Designing an antibody Fv against IscA

The target is the Fe-S cluster assembly iron-binding protein IscA from Thioalkalivibrio: MTSVSLSDAARDWLAGRSAEMTLRLSARHGCCGGQAGVPVAEPGAPRSKDGYARTQIEGIHVYVAEDMGPGPYRVGLEGFFRWRRLVVEGEMGQAQE

The starting antibody is: VH: EVKLVESGGGLVKPGGSLKLSCAASGFTFSDRWMSWVRQSPEKRLEWVAEVKQDGSETYYPDTVTGRFTISRDNAKNILYLEMSSLRSEDTAMYYCTRNTKGTGPRTAINYWGQGTLVTVSA VL: DILLTQSPASLSASVGETVTITCRASENIKVVLAWYQQKQGKSPQLLVYNANLFFEGVPSRFSGSGSDTQFSLKINTLQPEDFGTYYCQHYYKYPKTFGGGTKLEIK

The two are predicted to dock like this:
Amino acid sequence: MTSVSLSDAARDWLAGRSAEMTLRLSARHGCCGGQAGVPVAEPGAPRSKDGYARTQIEGIHVYVAEDMGPGPYRVGLEGFFRWRRLVVEGEMGQAQE
Amino acid sequence: EVKLVESGGGLVKPGGSLKLSCAASGFTFSDRWMSWVRQSPEKRLEWVAEVKQDGSETYYPDTVTGRFTISRDNAKNILYLEMSSLRSEDTAMYYCTRNTKGTGPRTAINYWGQGTLVTVSA
Amino acid sequence: DILLTQSPASLSASVGETVTITCRASENIKVVLAWYQQKQGKSPQLLVYNANLFFEGVPSRFSGSGSDTQFSLKINTLQPEDFGTYYCQHYYKYPKTFGGGTKLEIK
Repeated sequence: MTSVSLSDAARDWLAGRSAEMTLRLSARHGCCGGQAGVPVAEPGAPRSKDGYARTQIEGIHVYVAEDMGPGPYRVGLEGFFRWRRLVVEGEMGQAQE
Repeated sequence: EVKLVESGGGLVKPGGSLKLSCAASGFTFSDRWMSWVRQSPEKRLEWVAEVKQDGSETYYPDTVTGRFTISRDNAKNILYLEMSSLRSEDTAMYYCTRNTKGTGPRTAINYWGQGTLVTVSA
Repeated sequence: DILLTQSPASLSASVGETVTITCRASENIKVVLAWYQQKQGKSPQLLVYNANLFFEGVPSRFSGSGSDTQFSLKINTLQPEDFGTYYCQHYYKYPKTFGGGTKLEIK
């Protein structure tokens, strides 16, 4: 089962907005020899739903890019006052298992 | 809207050949792996070919290896399946399919065409 | 090759009932399994990707579960449009194979 979890802070913050979240891979930015994308989470639905599948977690609609691995991914909320952002803990790019 | 339209099916004798075509629209064709899947008269589904975005890698099951060739023309947005040495067990509805986003075997199918019928009969 | 065994092969149910169909893999495929729905006279369509993720437009009455070798598709409160044949497929390694199908008919 694909594993995505939200911290209480992330869930509450998203619920006060659109109650939607996008989980995707960012373009490779590594300094290392790997060819992996970095997992990122963004509030809201993707601009195009093509290339995504969806699930619902604790009242939040989560769009997961088709090229994500099975997880686990843990989504939290960082920041201070007005500069809050979602952060993702989990394996980069494809799962190595 | 993603659209896949197959053509080229028909009646052929055992040992014969056919070339199927699939016209693709509604998405960036060169961004996706593409596949062919067939459905027998008994309604069994079988994956029979897939090809990488740029056409450089192709994959087949043992049932068709050496007899079927998948290819693509990214300038025309057309997927092909050349079939030779056809046998009665190749009789099926042949579907053009688009793979989910990703690479290699770890992709499923998110769009199917309407199919083109191939009948192999003496 | 990885064999997928679906059960039951056929099932009769009434509108409003809840049904569960299963797919068993001969090897561990983690979560790398999709479910397709094929209505009479139509092409198959993707319902579920990676065991429990849903494609756009799939109603919430569908739920997918399972991992490793045992997978299920549950349909709560069946609607008239849910009748048809359901197939599982793995894409863990080549060759990608399908289950034999489960035909869901109106009682």

The site spans target residues M1 to S3, K49 and D50, the Y52 to T55 strand, and a strand and loop running from V64 to P72. Initially, light-chain CDR-L2 lies along the first strand, while heavy-chain R32, R98 and K101 form salt bridges with acidic target residues. Numbering is sequential along each chain. All structures and binding effects here come from computation rather than measurement.

Q: What does the first trial, heavy-chain T103R, do?

A: Predicted affinity rises, making this the running best. The CDR-H3 threonine has no stable contact and the arginine only grazes target Q96, so the contacts hardly explain the gain.

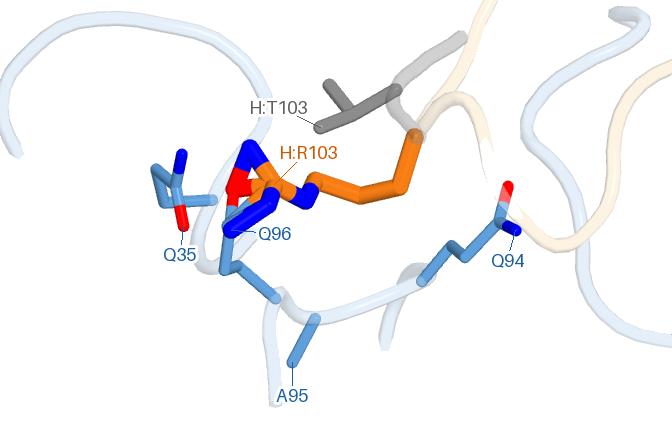
Heavy-chain T103R near target Q94, A95 and Q96, with the old side chain gray, the new one orange and target residues blue. Throughout, dashed lines are the polar contacts of just the one model drawn; some don't hold up in repeat predictions, and the text doesn't count them.

Q: How do heavy-chain G102Y and P105R fare together?

A: They give a better predicted binder, and both are kept. Where glycine only brushes target D67, tyrosine lies across D67 to P70, and the arginine adds a contact with target E97. The antibody shifts, gaining light-chain packing on target T2, S3 and P70 but losing its salt bridges to target D50. The added packing may outweigh that loss.

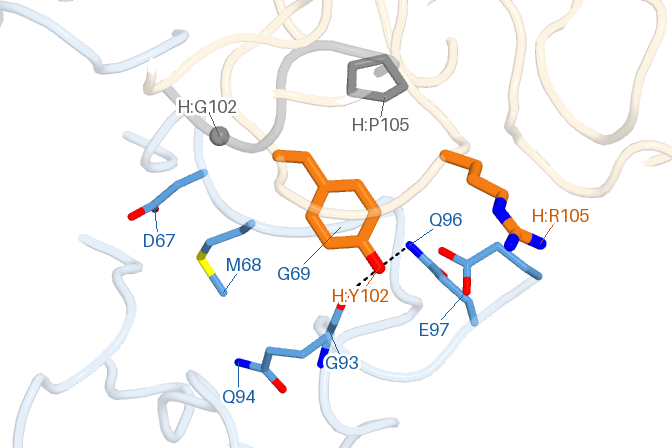
Heavy-chain G102Y and P105R with target D67, M68, G69 and E97.

Q: What about heavy-chain D31S with Y102G?

A: Predicted binding is far weaker, with no reliable pose, and both are dropped. Heavy-chain D31 has no lasting contact, so stripping the tyrosine ring from the target loop is the likelier cause, though it is not tested alone.

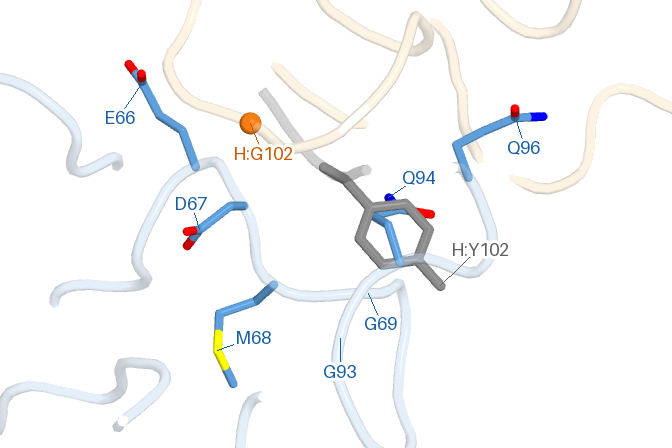
Heavy-chain Y102G beside target D67, M68 and G69.

Q: What follows from heavy-chain T100K with light-chain K30R and F55P?

A: Predicted affinity rises, and all three join the running best. The lysine reaches the backbone of target E66 with a hydrogen bond that threonine lacks. The arginine skims target P72, and the proline trades a faint contact with target E66 for one with A53. Some packing elsewhere is lost, and no single mutation can take the credit.

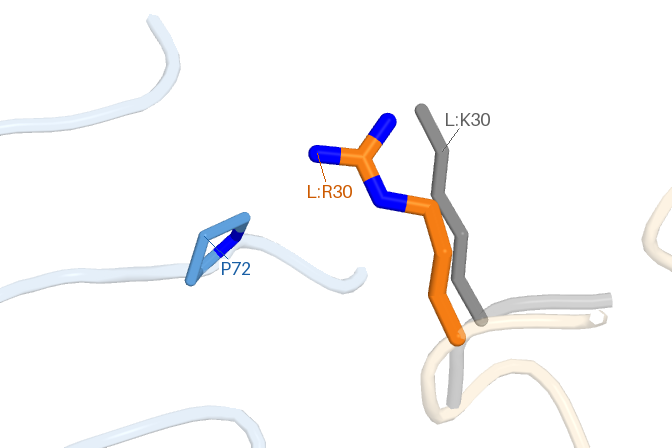
Light-chain K30R beside target P72.

Q: And heavy-chain R103Y with light-chain F54M?

A: This is a poorer predicted binder and is set aside. Tyrosine rests against target A95 but gives up arginine's hydrogen bond to the target G93 backbone. Methionine retains phenylalanine's backbone pairing and packing with target R54. The lost bond may matter, as may the missing phenyl ring.

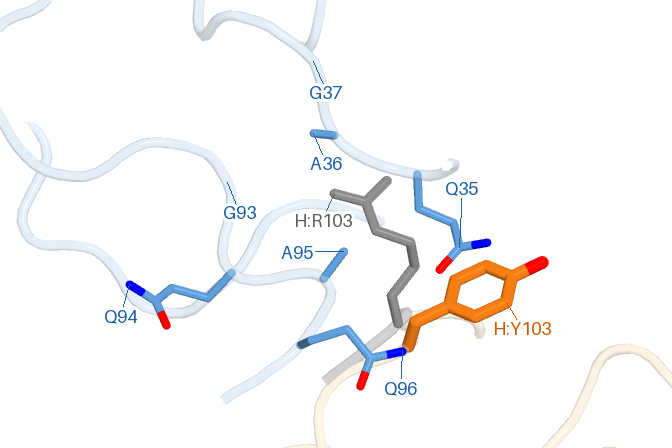
Heavy-chain R103Y near target G93, Q94 and A95.

Q: What happens with heavy-chain R103H and G104N plus light-chain F54N?

A: Predicted affinity falls sharply, so the running best stands. Histidine moves the hydrogen bond from target G93 to Q94, and heavy-chain N104 loses glycine's slight contact with target E97. Light-chain N54 keeps the backbone bond to target R54 but no longer packs against it, plausibly because it is smaller and polar.

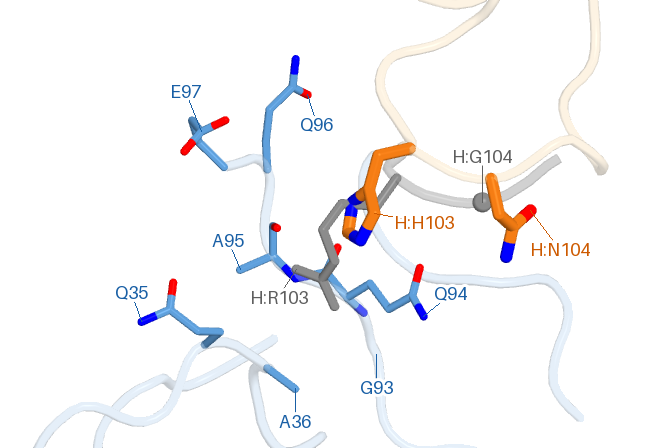
Heavy-chain R103H and G104N with target G93 to E97.

Q: What does heavy-chain G104S do alone?

A: It yields a far poorer predicted binder, without a dependable pose, and is discarded. Glycine scarcely meets target E97, so lost contact explains little. CDR-H3 may need glycine's backbone freedom here, which would also fit the asparagine trial.

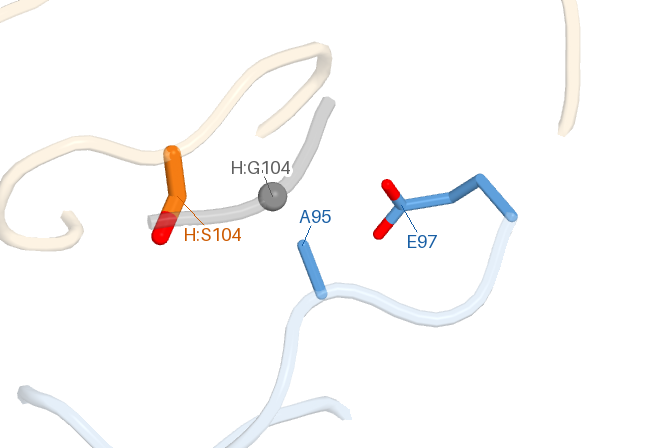
Heavy-chain G104S, laid onto the earlier design's pose, near target A95 and E97.

Q: How does heavy-chain Y102R with light-chain N50G compare?

A: Predicted binding is much weaker, and neither is kept. Tyrosine covers target M68 to P70 and here also hydrogen-bonds to target E91, whereas arginine contacts only target D67. Glycine removes asparagine's packing against target P70. Both mutations uncover that proline, a plausible reason for the drop.

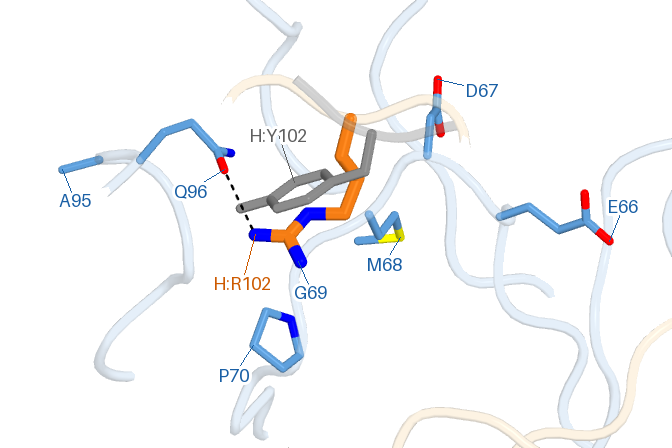
Heavy-chain Y102R beside target D67 to P70.

Q: What comes of light-chain E56Q?

A: Predicted binding is stronger, giving a new running best. Glutamate by now only grazes target K49 and Y52, while glutamine packs against K49 and hydrogen-bonds to the Y52 backbone. Its amide can donate a hydrogen bond, as a carboxylate cannot, which may explain the preference.

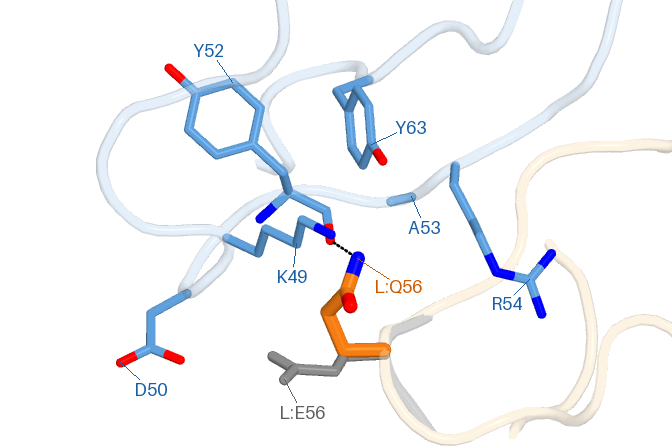
Light-chain E56Q near target K49, D50 and Y52.

Q: How does light-chain L53I fare?

A: Predicted affinity falls, and leucine stays. Leucine touches target T55 and V64, isoleucine only V64. Branching next to the backbone may fit this strand surface less well.

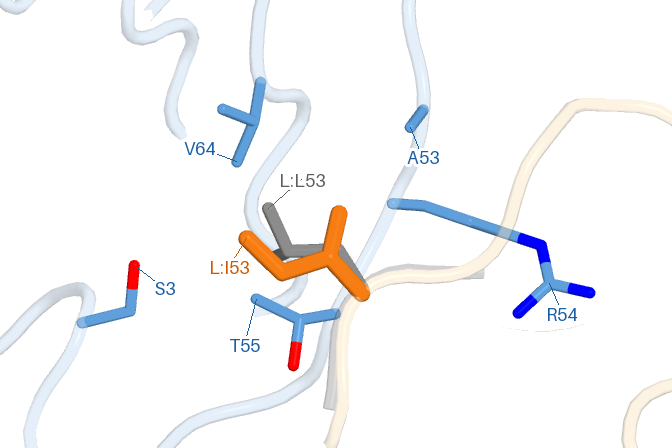
Light-chain L53I with target A53, T55 and V64.

Q: And light-chain L53M?

A: Predicted binding is about the same, so leucine again remains. Methionine also loses target T55, suggesting that this loss alone does not explain isoleucine's result. Its unbranched chain may fit more easily, or new hydrogen bonds elsewhere, to target E91 and P70, may compensate.

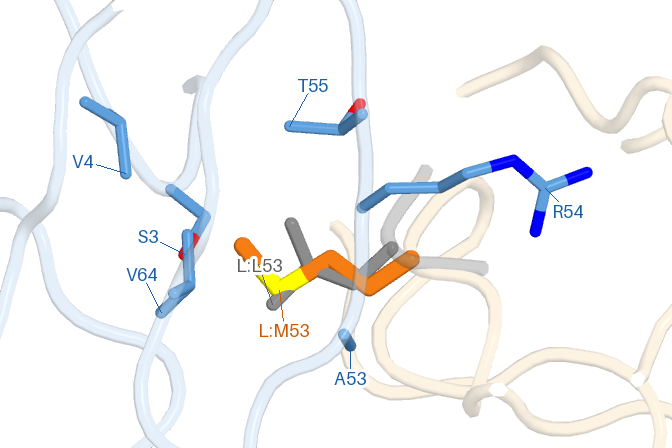
Light-chain L53M with target A53, T55 and V64.

Q: What is the effect of heavy-chain R106N?

A: Predicted affinity hardly moves, and the mutation is not adopted. Packing and a hydrogen bond with target E97 give way to packing against Q96, suggesting that this particular hold on the target's tail is dispensable.

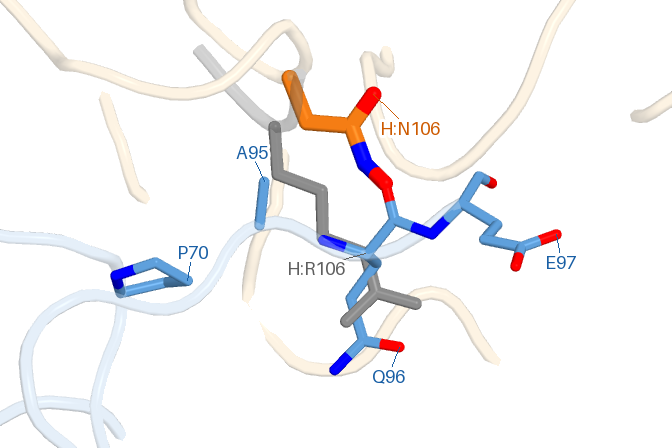
Heavy-chain R106N near target Q96 and E97.

Q: What do heavy-chain K101P and light-chain V31I do together?

A: The result is a better predicted binder and becomes the running best. Proline settles against target E66 and D67, which lysine now only brushes, and heavy-chain Y102 regains target D67. Isoleucine keeps valine's contacts with target T2 and S3 and, being larger, also reaches P70. Closer packing or a stiffer CDR-H3 could contribute, but the two mutations cannot be separated.

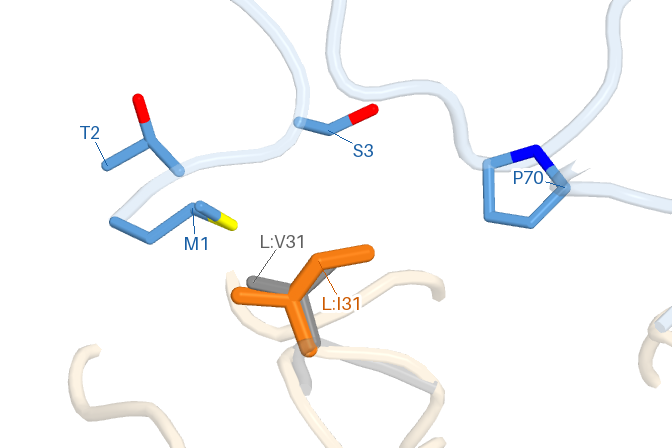
Light-chain V31I with target T2, S3 and P70.

Q: What about light-chain N50I with Q56A?

A: Predicted affinity falls steeply, and both are rejected. Isoleucine still meets target P70, but alanine is too short for glutamine's packing and hydrogen bond at target K49. That loss fits the earlier glutamine result, although replacing polar asparagine may also cost something.

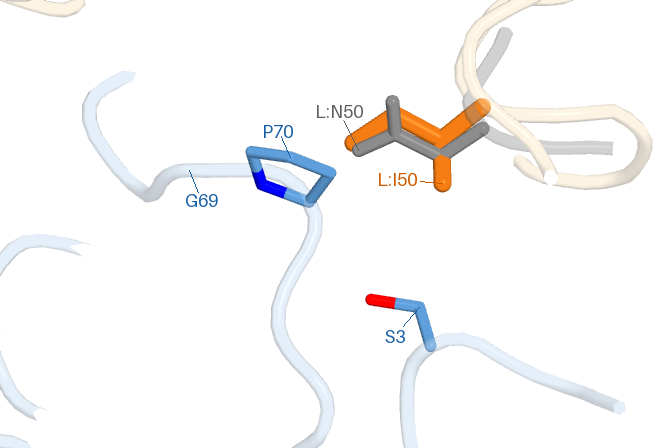
Light-chain N50I near target S3, G69 and P70.

Q: How do light-chain N52H and P55A turn out?

A: They make a much poorer predicted binder and are left behind. Histidine keeps the backbone bond to target T55 and adds packing against T2, S3 and T55. Alanine loses proline's faint contacts, and light-chain Q56 swaps packing on target K49 for a hydrogen bond to D50. These contacts do not explain so large a drop; CDR-L2's shape may be disturbed.

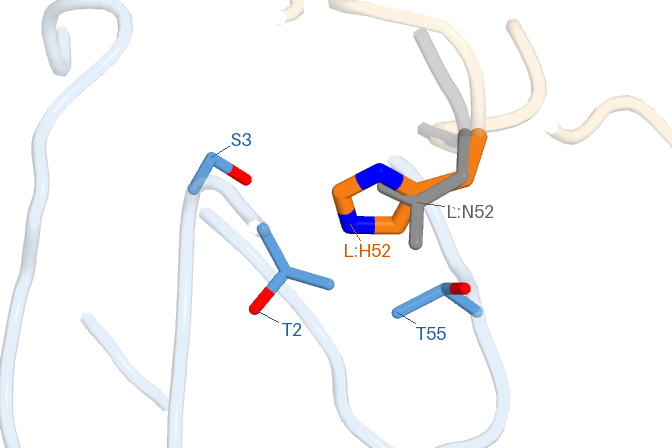
Light-chain N52H beside target T2, S3 and T55.

Q: What results from heavy-chain R105W with R106H?

A: Predicted binding is weaker, so both arginines stay. Neither has much contact in the running best, whereas tryptophan skims target A95 and E97 and histidine leans on A95. However, heavy-chain Y102 loses target P70, which may cost more than the tail contacts offer.

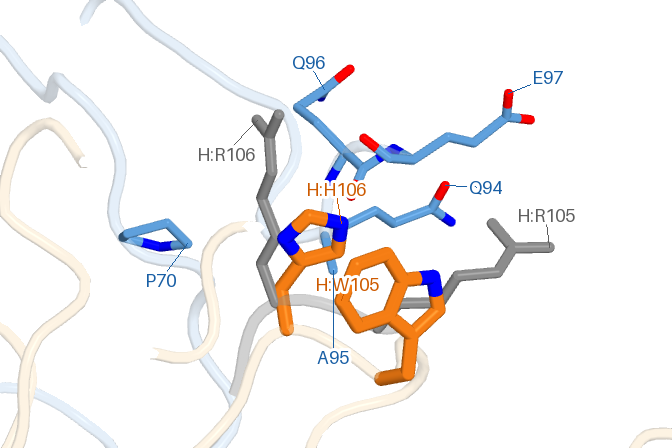
Heavy-chain R105W and R106H with target P70, A95 and E97.

Q: And heavy-chain R105S alone?

A: Predicted affinity is essentially unchanged, and the running best stands. Neither residue holds a stable contact, so the positive charge seems unnecessary here.

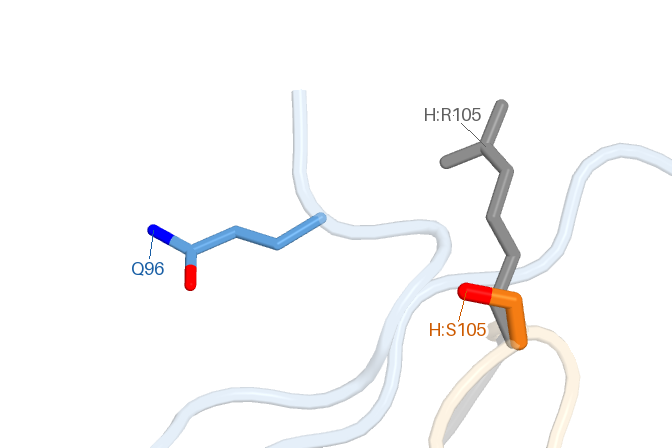
Heavy-chain R105S near target Q96.

Q: What does light-chain I31Y do?

A: It gives a comparable predicted binder, and isoleucine is retained. Tyrosine keeps the existing packing, adds target M1 and hydrogen-bonds to the backbone of target P70 and G71. The cost of burying a bulky, partly polar group may offset these additions.

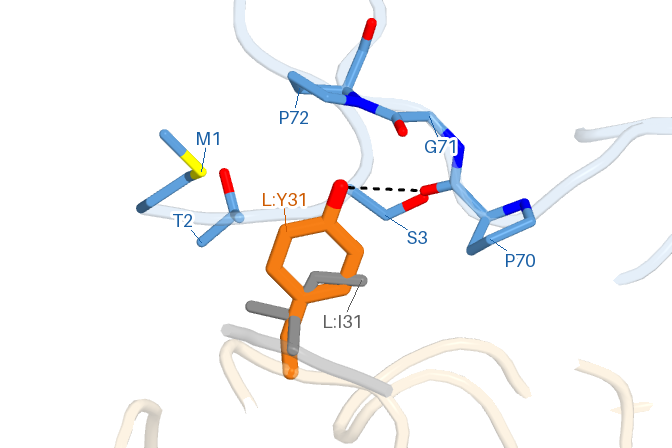
Light-chain I31Y with target M1 to S3, P70 and G71.

The overall best, a far better predicted binder than the start, carries heavy-chain T100K, K101P, G102Y, T103R and P105R and light-chain K30R, V31I, F55P and E56Q. Its interface is confidently modelled, and its sequence is: VH: EVKLVESGGGLVKPGGSLKLSCAASGFTFSDRWMSWVRQSPEKRLEWVAEVKQDGSETYYPDTVTGRFTISRDNAKNILYLEMSSLRSEDTAMYYCTRNKPYRGRRTAINYWGQGTLVTVSA VL: DILLTQSPASLSASVGETVTITCRASENIRIVLAWYQQKQGKSPQLLVYNANLFPQGVPSRFSGSGSDTQFSLKINTLQPEDFGTYYCQHYYKYPKTFGGGTKLEIK

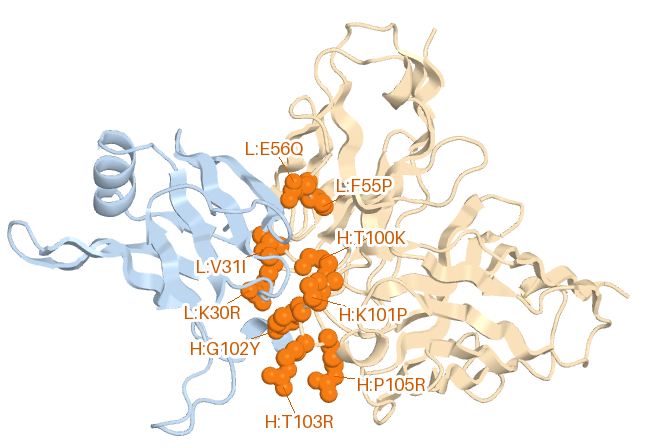
The final complex, with the target pale blue, the antibody pale orange and the changed side chains as orange spheres.

The predictions favor covering the target's E66 to P70 loop with an aromatic ring at heavy-chain 102, alongside proline at 101 and a hydrogen-bond donor at 100. Light-chain V32, N50 and isoleucine or tyrosine at 31 complete the packing around target P70. Along the target strands, they favor leucine or methionine at light-chain 53 and phenylalanine at 54, with glutamine at light-chain 56 reaching target K49.

They also favor keeping heavy-chain G104 and avoiding isoleucine at light-chain 53. Replacing heavy-chain Y102 or R103, or light-chain N50, N52, F54 or P55, looks risky, though that evidence comes from combined mutations. Extra contacts with the target's tail or first residues bring no dependable predicted gain.